The starting design was a 120-residue nanobody modelled against an mRNA interferase from Verrucomicrobiota. Every structure and binding outcome described here is a prediction, with no experimental measurement behind it.

Target: MNPSVITKINSFEVWLADFGFIGKIRPVLILSIPQENDARNLVVVLPLTSQIRGLRGEVNIGKPKWLPKQSAVNIQGIASIDANKLVRKMGKLTDSQITNIKEKLCEYLSL

Starting nanobody: EVQLAESGGGLVEPGGSLRLSCAASGRTSAITYMGWGRQAPGKQRELVATIIGEYFPTYVDSVKGRFTISRDNAKNTVYLQMNSLKPEDTAVYYCNAEIRISPLYVTQSWGQGTQVTVSS

Backbone model:
């Protein structure tokens, strides 16, 4: 029997999130996780979509091995969710994808 | 703690079928998903199927269309129906659960394993 491994949920990982209804389990990109002194156990996320339209607020991330379809990050869907909704890690973005997402997020939010 | 007890392994001919079962007990409310992994001799253990709740299965490509995972939450039991078995499916099959320890920390629980052998 292999020893148990404790895993921390981290920024720029993609996780399946359970929003409480059948068919509402969706991949999300984690932008921010709570710190030790935060008042809430909330994570800031961007949903992924396979319905890519090439429009403002979409960032194409291709088809990494851990995704079943060509996908994009939907910046317009930015949300805060309870960390308990994160149920299964799918993968992590590359450094170049992370840099691109940060840039596009700043542009979208006028920062 | 979560305890996992598997059954249903055995010897089967190519093209045959087996159904694995796994009962979970203990702190089952902390489970985020259940699944099945397998480990062939000399290879790393791989997850082959997972299920969130009763309705959200996922599969690796090598078993899609042949394997079906299901879960009965009332019994805290997950099943793996394995059809069209191939010699490449020969492995020890392990029941798996991911357990939430705290909001940002998870761990894995694994059963003892059940041997599946596909050969003529």
């Amino acid at each position: 029997m292999n020893p148990s491994v404790i895993t921390k949920i981290n920024s720029f990982e993609v996780w399946l999130a359970d929003f409480g209804f059948i068919g509402k389990i969706r991949p999300v990109l984690i932008l921010s996780i709570p710190q030790e002194n935060d008042a809430r156990n909330l994570v800031v996320v961007l949903p992924l979509t396979s319905q890519i339209r090439g429009l403002r607020g979409e960032v194409n991330i291709g088809k990494p091995k851990w995704l079943p379809k060509q996908s994009a990050v939907n910046i317009q869907g930015i949300a805060s969710i309870d960390a308990n909704k994160l149920v299964r890690k799918m993968g992590k973005l590359t450094d170049s994808q992370i840099t691109n997402i940060k840039e596009k997020l700043c542009e979208y939010l006028s920062l | 703690e979560v305890q996992l007890a598997e059954s249903g392994g055995g010897l089967v001919e190519p093209g045959g079928s087996l159904r694995l079962s796994c009962a979970a007990s203990g702190r089952t409310s902390a489970i985020t998903y259940m699944g099945w992994g397998r480990q062939a001799p000399g290879k790393q253990r791989e997850l082959v199927a997972t299920i969130i709740g009763e309705y959200f299965p996922t599969y690796v490509d090598s078993v899609k269309g042949r394997f079906t995972i299901s879960r009965d939450n009332a019994k805290n039991t997950v099943y793996l129906q394995m059809n069209s078995l191939k010699p490449e499916d020969t492995a020890v099959y392990y029941c798996n659960a991911e357990i939430r320890i705290s909001p940002l920390y998870v761990t894995q629980s694994w059963g003892q394993g059940t041997q599946v052998t596909v050969s003529s």

Residues are numbered sequentially along each chain, not by an antibody scheme. The nanobody's CDR3 lay along the target's S4 to I9 loop, pairing backbones with T7 and I9, and also reached target N84 and L86. CDR1 and CDR2 covered target L16, I25, V87 and R88. Each trial altered the template, the best design up to that point.

## Trial 1: I52->L + R100->L

Together, I52->L + R100->L were predicted to hold the target far more weakly. In the template, I52 of CDR2 lay against target L16, I25 and V87, while R100 of CDR3 hydrogen-bonded to the target backbone at N84 and L86. Leucine's side chain cannot form such bonds, but the variant had no reliable pose, and neither replacement could be blamed alone.

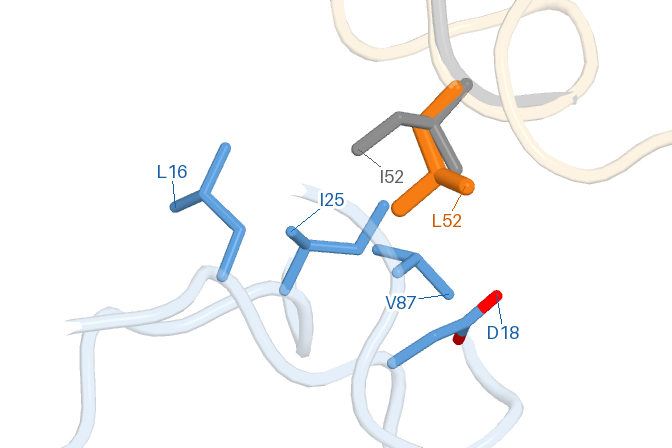
I52->L laid onto the template's pose near target L16, I25 and V87, with the old side chain gray, the new one orange and target residues blue. These views use one predicted model apiece and draw its polar contacts as dashes; only those that persist from model to model count as bonds in the text.

## Trial 2: T50->G + P103->T

The prediction for T50->G + P103->T was a severe weakening of binding. T50 of CDR2 had rested on target R88, and P103 of CDR3 on target N41. The model could not place this variant with confidence. Removing both a side chain and a rigid proline may have loosened the binding loops.

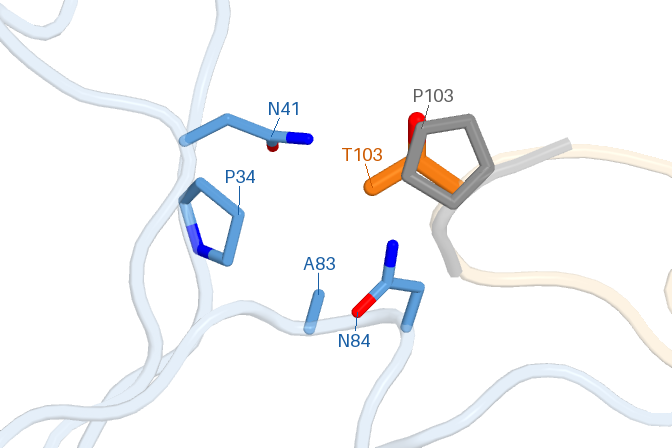
P103->T near target P34, N41 and N84.

## Trial 3: Y33->Q + Y105->A

What Y33->Q + Y105->A did to modelled binding was weaken it greatly. Y33 of CDR1 had leaned on target R88, and Y105 of CDR3 on target I6 and K8. Aromatic rings suit the long carbon stems of arginine and lysine, so losing both plausibly explained why no dependable pose emerged.

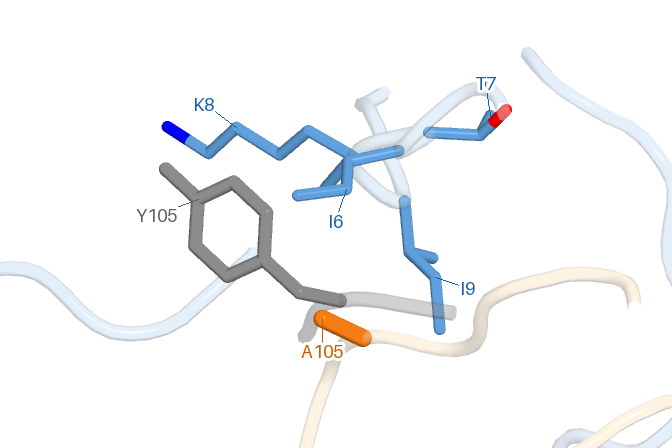
Y105->A laid onto the template's pose beside target I6 and K8.

## Trial 4: I101->A + Q108->V

On calculation, I101->A + Q108->V seemed to hurt binding badly. Within CDR3, I101 had touched target I6, and the backbone of Q108 had bonded to target S4. Alanine offers less nonpolar surface, and valine might have shifted the backbone, but the uncertain pose left the cause open.

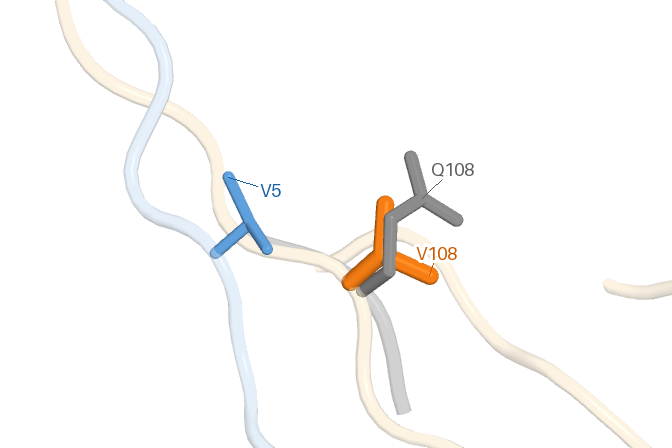
Q108->V beside target V5.

## Trial 5: T32->S

With T32->S, the target was expected to be held more weakly. T32 of CDR1 both touched target V87 and hydrogen-bonded to its backbone. Serine kept the contact but lost the bond, although it also carries a hydroxyl. Threonine's methyl group probably helped to aim that hydroxyl.

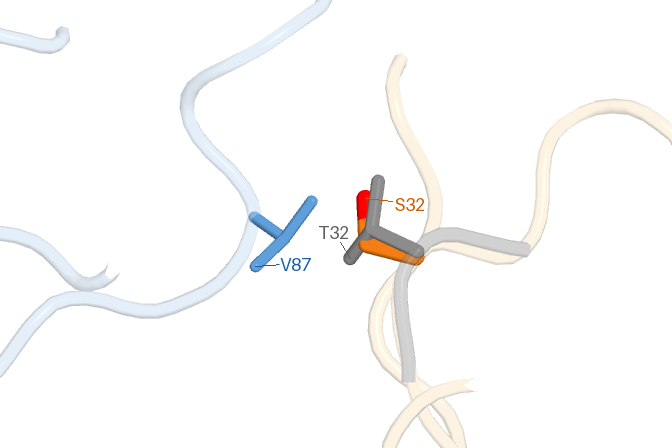
T32->S beside target V87.

## Trial 6: I101->Y

The model suggested that I101->Y weakened binding drastically. Isoleucine had fitted against target I6, whereas the tyrosine variant found no convincing pose. The large ring may not have fitted the space in CDR3.

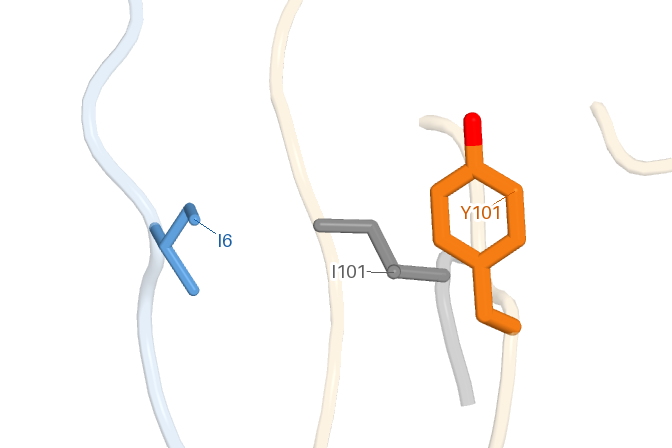
I101->Y laid onto the template's pose next to target I6.

## Trial 7: V106->F

The predicted effect of V106->F was to strengthen binding. Valine at this CDR3 position had paired backbones with target T7 and touched target W15. Phenylalanine kept both interactions and added packing against target T7 and I9, apparently filling a nonpolar patch more completely. Nanobody L104 also gained contact with target I9, while nanobody T107 left target I6. This variant became the template.

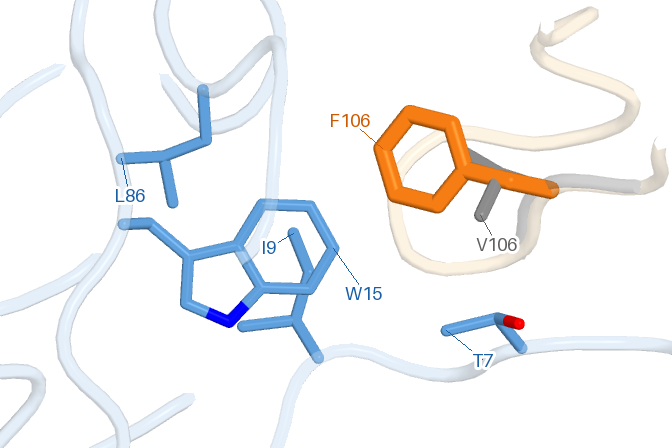
V106->F among target T7, I9 and W15.

## Trial 8: E98->Q

In the model, E98->Q appeared to help binding. The CDR3 glutamate had only grazed target V87 and R88, but glutamine hydrogen-bonded to the V87 backbone. An amide can donate a hydrogen bond to a carbonyl and a charged carboxylate cannot, which probably explained the gain. The template now carried F106 and Q98.

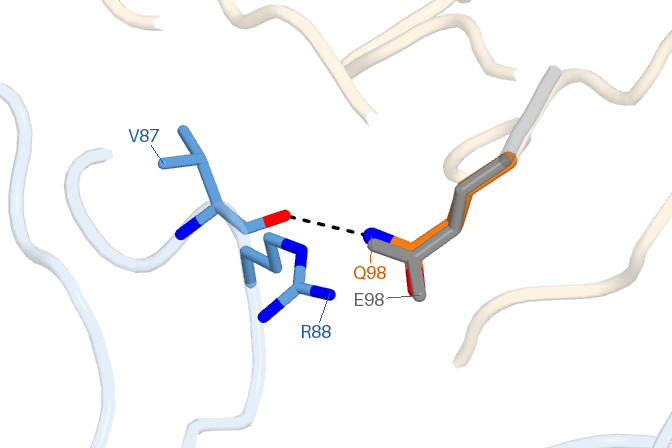
E98->Q near target V87 and R88.

## Trial 9: I52->V

With I52->V, the target was predicted to be held about equally tightly. In the current template, I52 touched target L16, I25, V87 and R88. The shorter valine gave up only L16, a contact that therefore seemed dispensable. The template kept isoleucine.

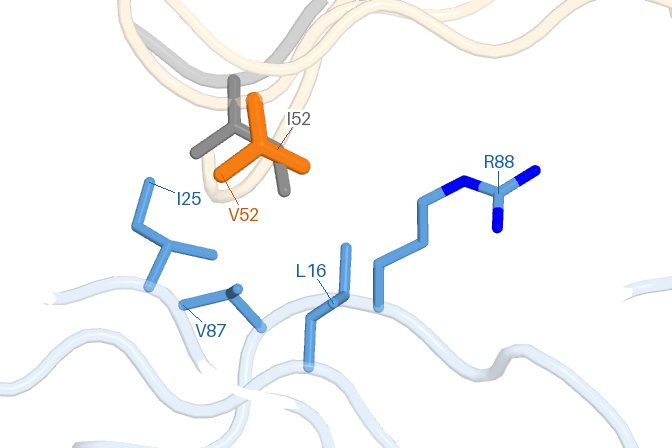
I52->V among target L16, I25, V87 and R88.

## Trial 10: F106->Y

The expectation for F106->Y was weaker binding. Tyrosine preserved the backbone pairing with target T7 and the packing on target I9 and W15, and even added a hydrogen bond to the target L86 backbone. However, nanobody L104 lost contact with I9. The new bond may not have repaid the cost of accommodating a polar hydroxyl.

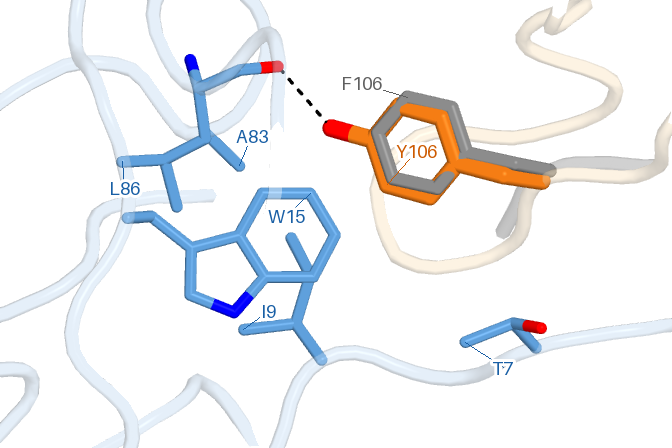
F106->Y near target I9, W15 and L86.

## Trial 11: R100->P

What R100->P did to computed binding was weaken it sharply, leaving no trustworthy pose. Arginine had lain against target N84 and bonded to the backbone there and at L86. Proline lacks those donors and may also have bent CDR3. Like the leucine of trial 1, it could not reproduce arginine's polar reach.

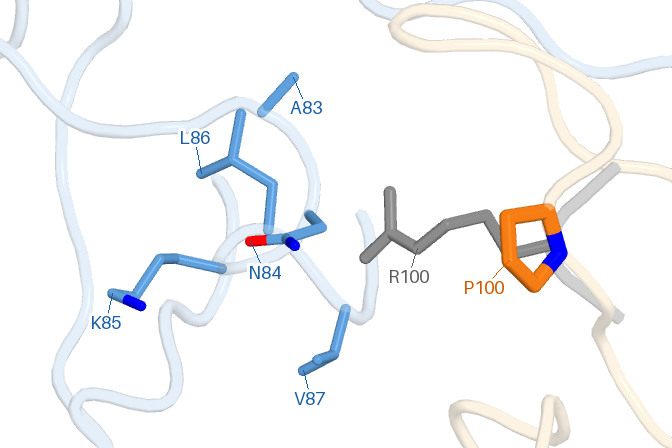
R100->P near target N84, K85 and L86.

## Trial 12: T50->N + I52->L

As modelled, T50->N + I52->L seemed to hurt binding. In CDR2, asparagine kept the hydrogen bond that T50 now made to target R88, but not its packing. Leucine retained target I25 and V87 while losing L16 and R88. Nanobody T32 also let go of target V87, suggesting that the disturbance spread to CDR1.

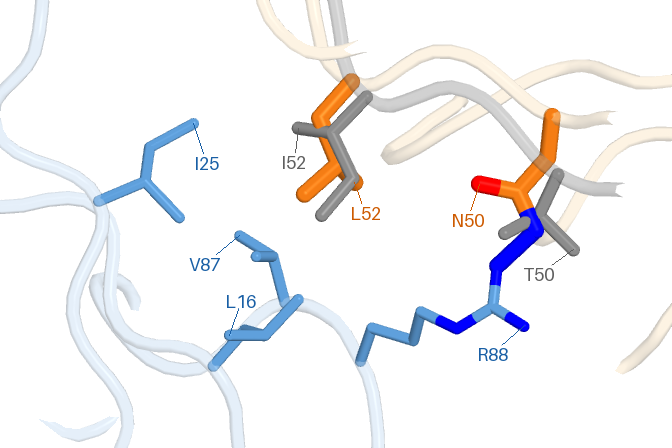
T50->N + I52->L near target L16, I25, V87 and R88.

## Trial 13: T32->N

Under T32->N, the target was expected to be held much more weakly. Asparagine reproduced threonine's hydrogen bond and packing at target V87. Nearby, though, nanobody Q98 lost its bond to V87, and nanobody I52 parted from target L16. The longer side chain may have displaced its neighbours.

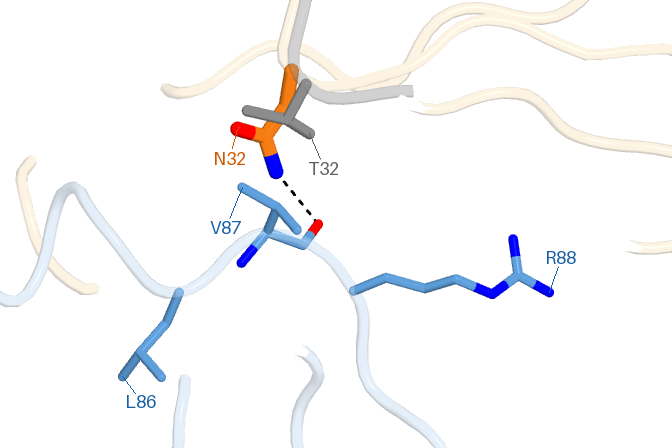
T32->N near target L86, V87 and R88.

## Trial 14: I52->L

The calculation indicated that I52->L, this time alone, weakened binding. Leucine still touched target L16, I25 and V87, but no longer R88. Isoleucine and valine both branch next to the backbone and both reached R88, so shape seemed to matter more than size here.

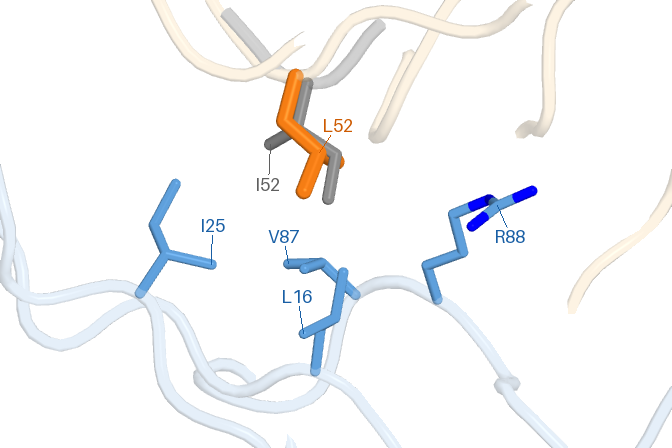
I52->L among target L16, I25, V87 and R88.

## Trial 15: T32->W

The computed effect of T32->W was to weaken binding greatly. No credible pose remained. Tryptophan was probably too bulky for the place where threonine bonded to target V87. With the serine and asparagine results, this suggested a site sensitive to both size and geometry.

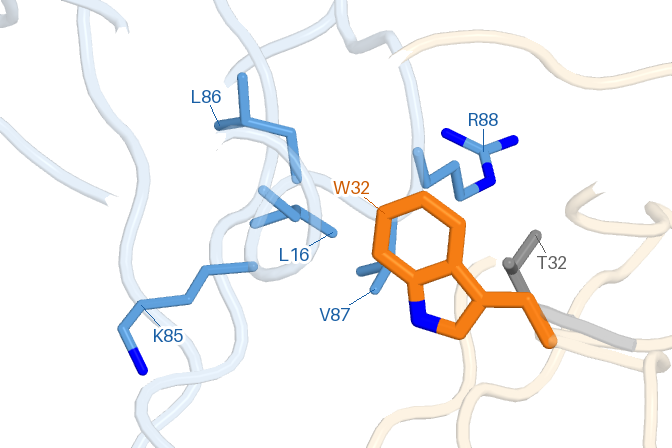
T32->W laid onto the template's pose near target L16, V87 and R88.

## Trial 16: F106->D

By prediction, F106->D hurt binding severely. Backbone pairing with target T7 survived, but the packing on target I9 and W15 vanished. Nanobody R100 also lost target N84, and nanobody P103 lost target N41. A short, charged side chain on this nonpolar patch apparently unsettled the wider CDR3 loop.

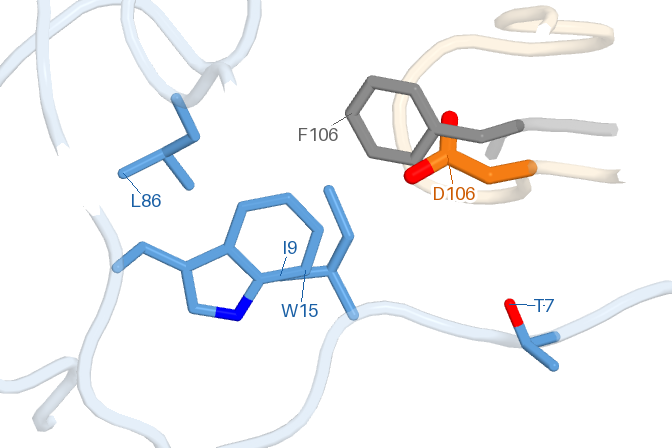
F106->D near target T7, I9 and W15.

## Trial 17: Q98->W + L104->M

With Q98->W + L104->M, the predicted hold on the target was far weaker. Tryptophan traded glutamine's bond to target V87 for contact with target T7. Methionine kept leucine's backbone pairing with target I9 and packing on I9, I33 and P34, and additionally reached target V43. Nanobody Y33 gained target V87. The lost bond was a plausible cause despite the added packing, although neither replacement was tested alone.

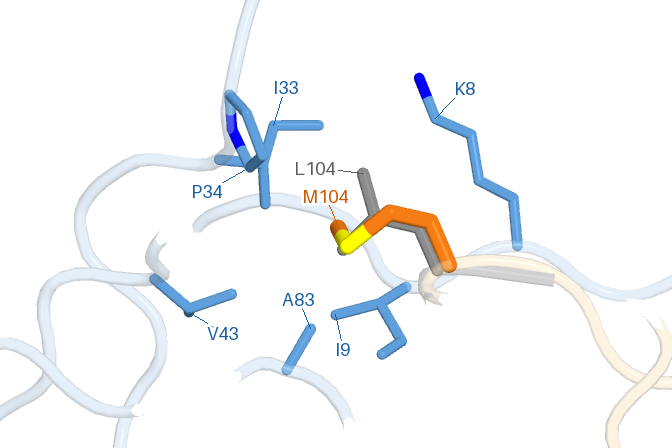
L104->M among target I9, I33, P34 and V43.

## Trial 18: G53->R + P57->K

The prediction was that G53->R + P57->K strengthened binding. Neither CDR2 position had made steady contact before. R53 lay against target D18 and formed a salt bridge with it, while K57 remained uninvolved. Nanobody Y55 gained hydrogen bonds to the target backbone at F21 and G23 and packed against I25, although nanobody I101 left target I6. Charge pairing and a loop freed of proline could each have contributed. Both replacements entered the template.

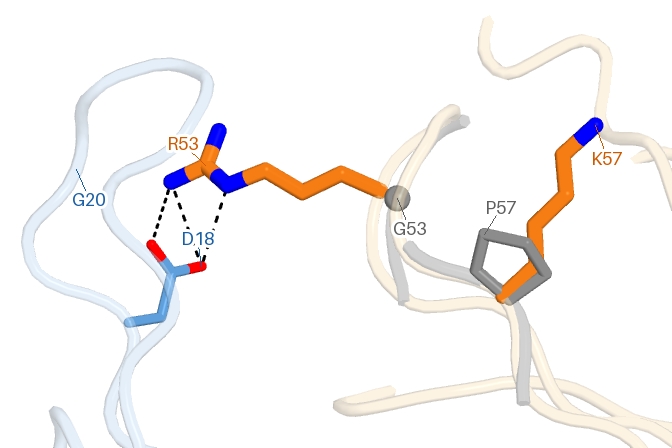
G53->R + P57->K, with target D18 and G20.

## The resulting design

The best design combined V106->F + E98->Q + G53->R + P57->K. It had a confidently modelled interface and was predicted to bind far better than the start.

Final nanobody: EVQLAESGGGLVEPGGSLRLSCAASGRTSAITYMGWGRQAPGKQRELVATIIREYFKTYVDSVKGRFTISRDNAKNTVYLQMNSLKPEDTAVYYCNAQIRISPLYFTQSWGQGTQVTVSS

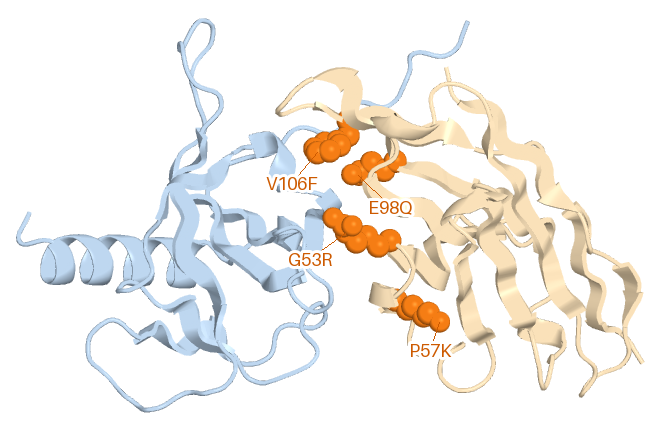
The final complex, with the target pale blue, the nanobody pale orange and the side chains that differ from the start as orange spheres.

The predictions favored a CDR3 that paired backbones with target T7 and I9 and laid a nonpolar ring, F106, on target I9 and W15. They also favored well-aimed hydrogen-bond donors facing the target backbone from N84 to V87, supplied by nanobody T32, Q98 and R100. Nanobody position 52 preferred isoleucine or valine against target I25, V87 and R88. Arginine at nanobody position 53 complemented target D18, with the evidence resting on its combination with K57. Nanobody Y33, T50 and Y105 seemed worth retaining, though they were replaced only in pairs.

In the nanobody, the predictions argued against bulky rings at 32 or 101, serine or asparagine at 32, leucine at 52, proline at 100, and a hydroxyl or negative charge at 106. Extra contacts offered no assurance of better modelled binding when existing ones were lost.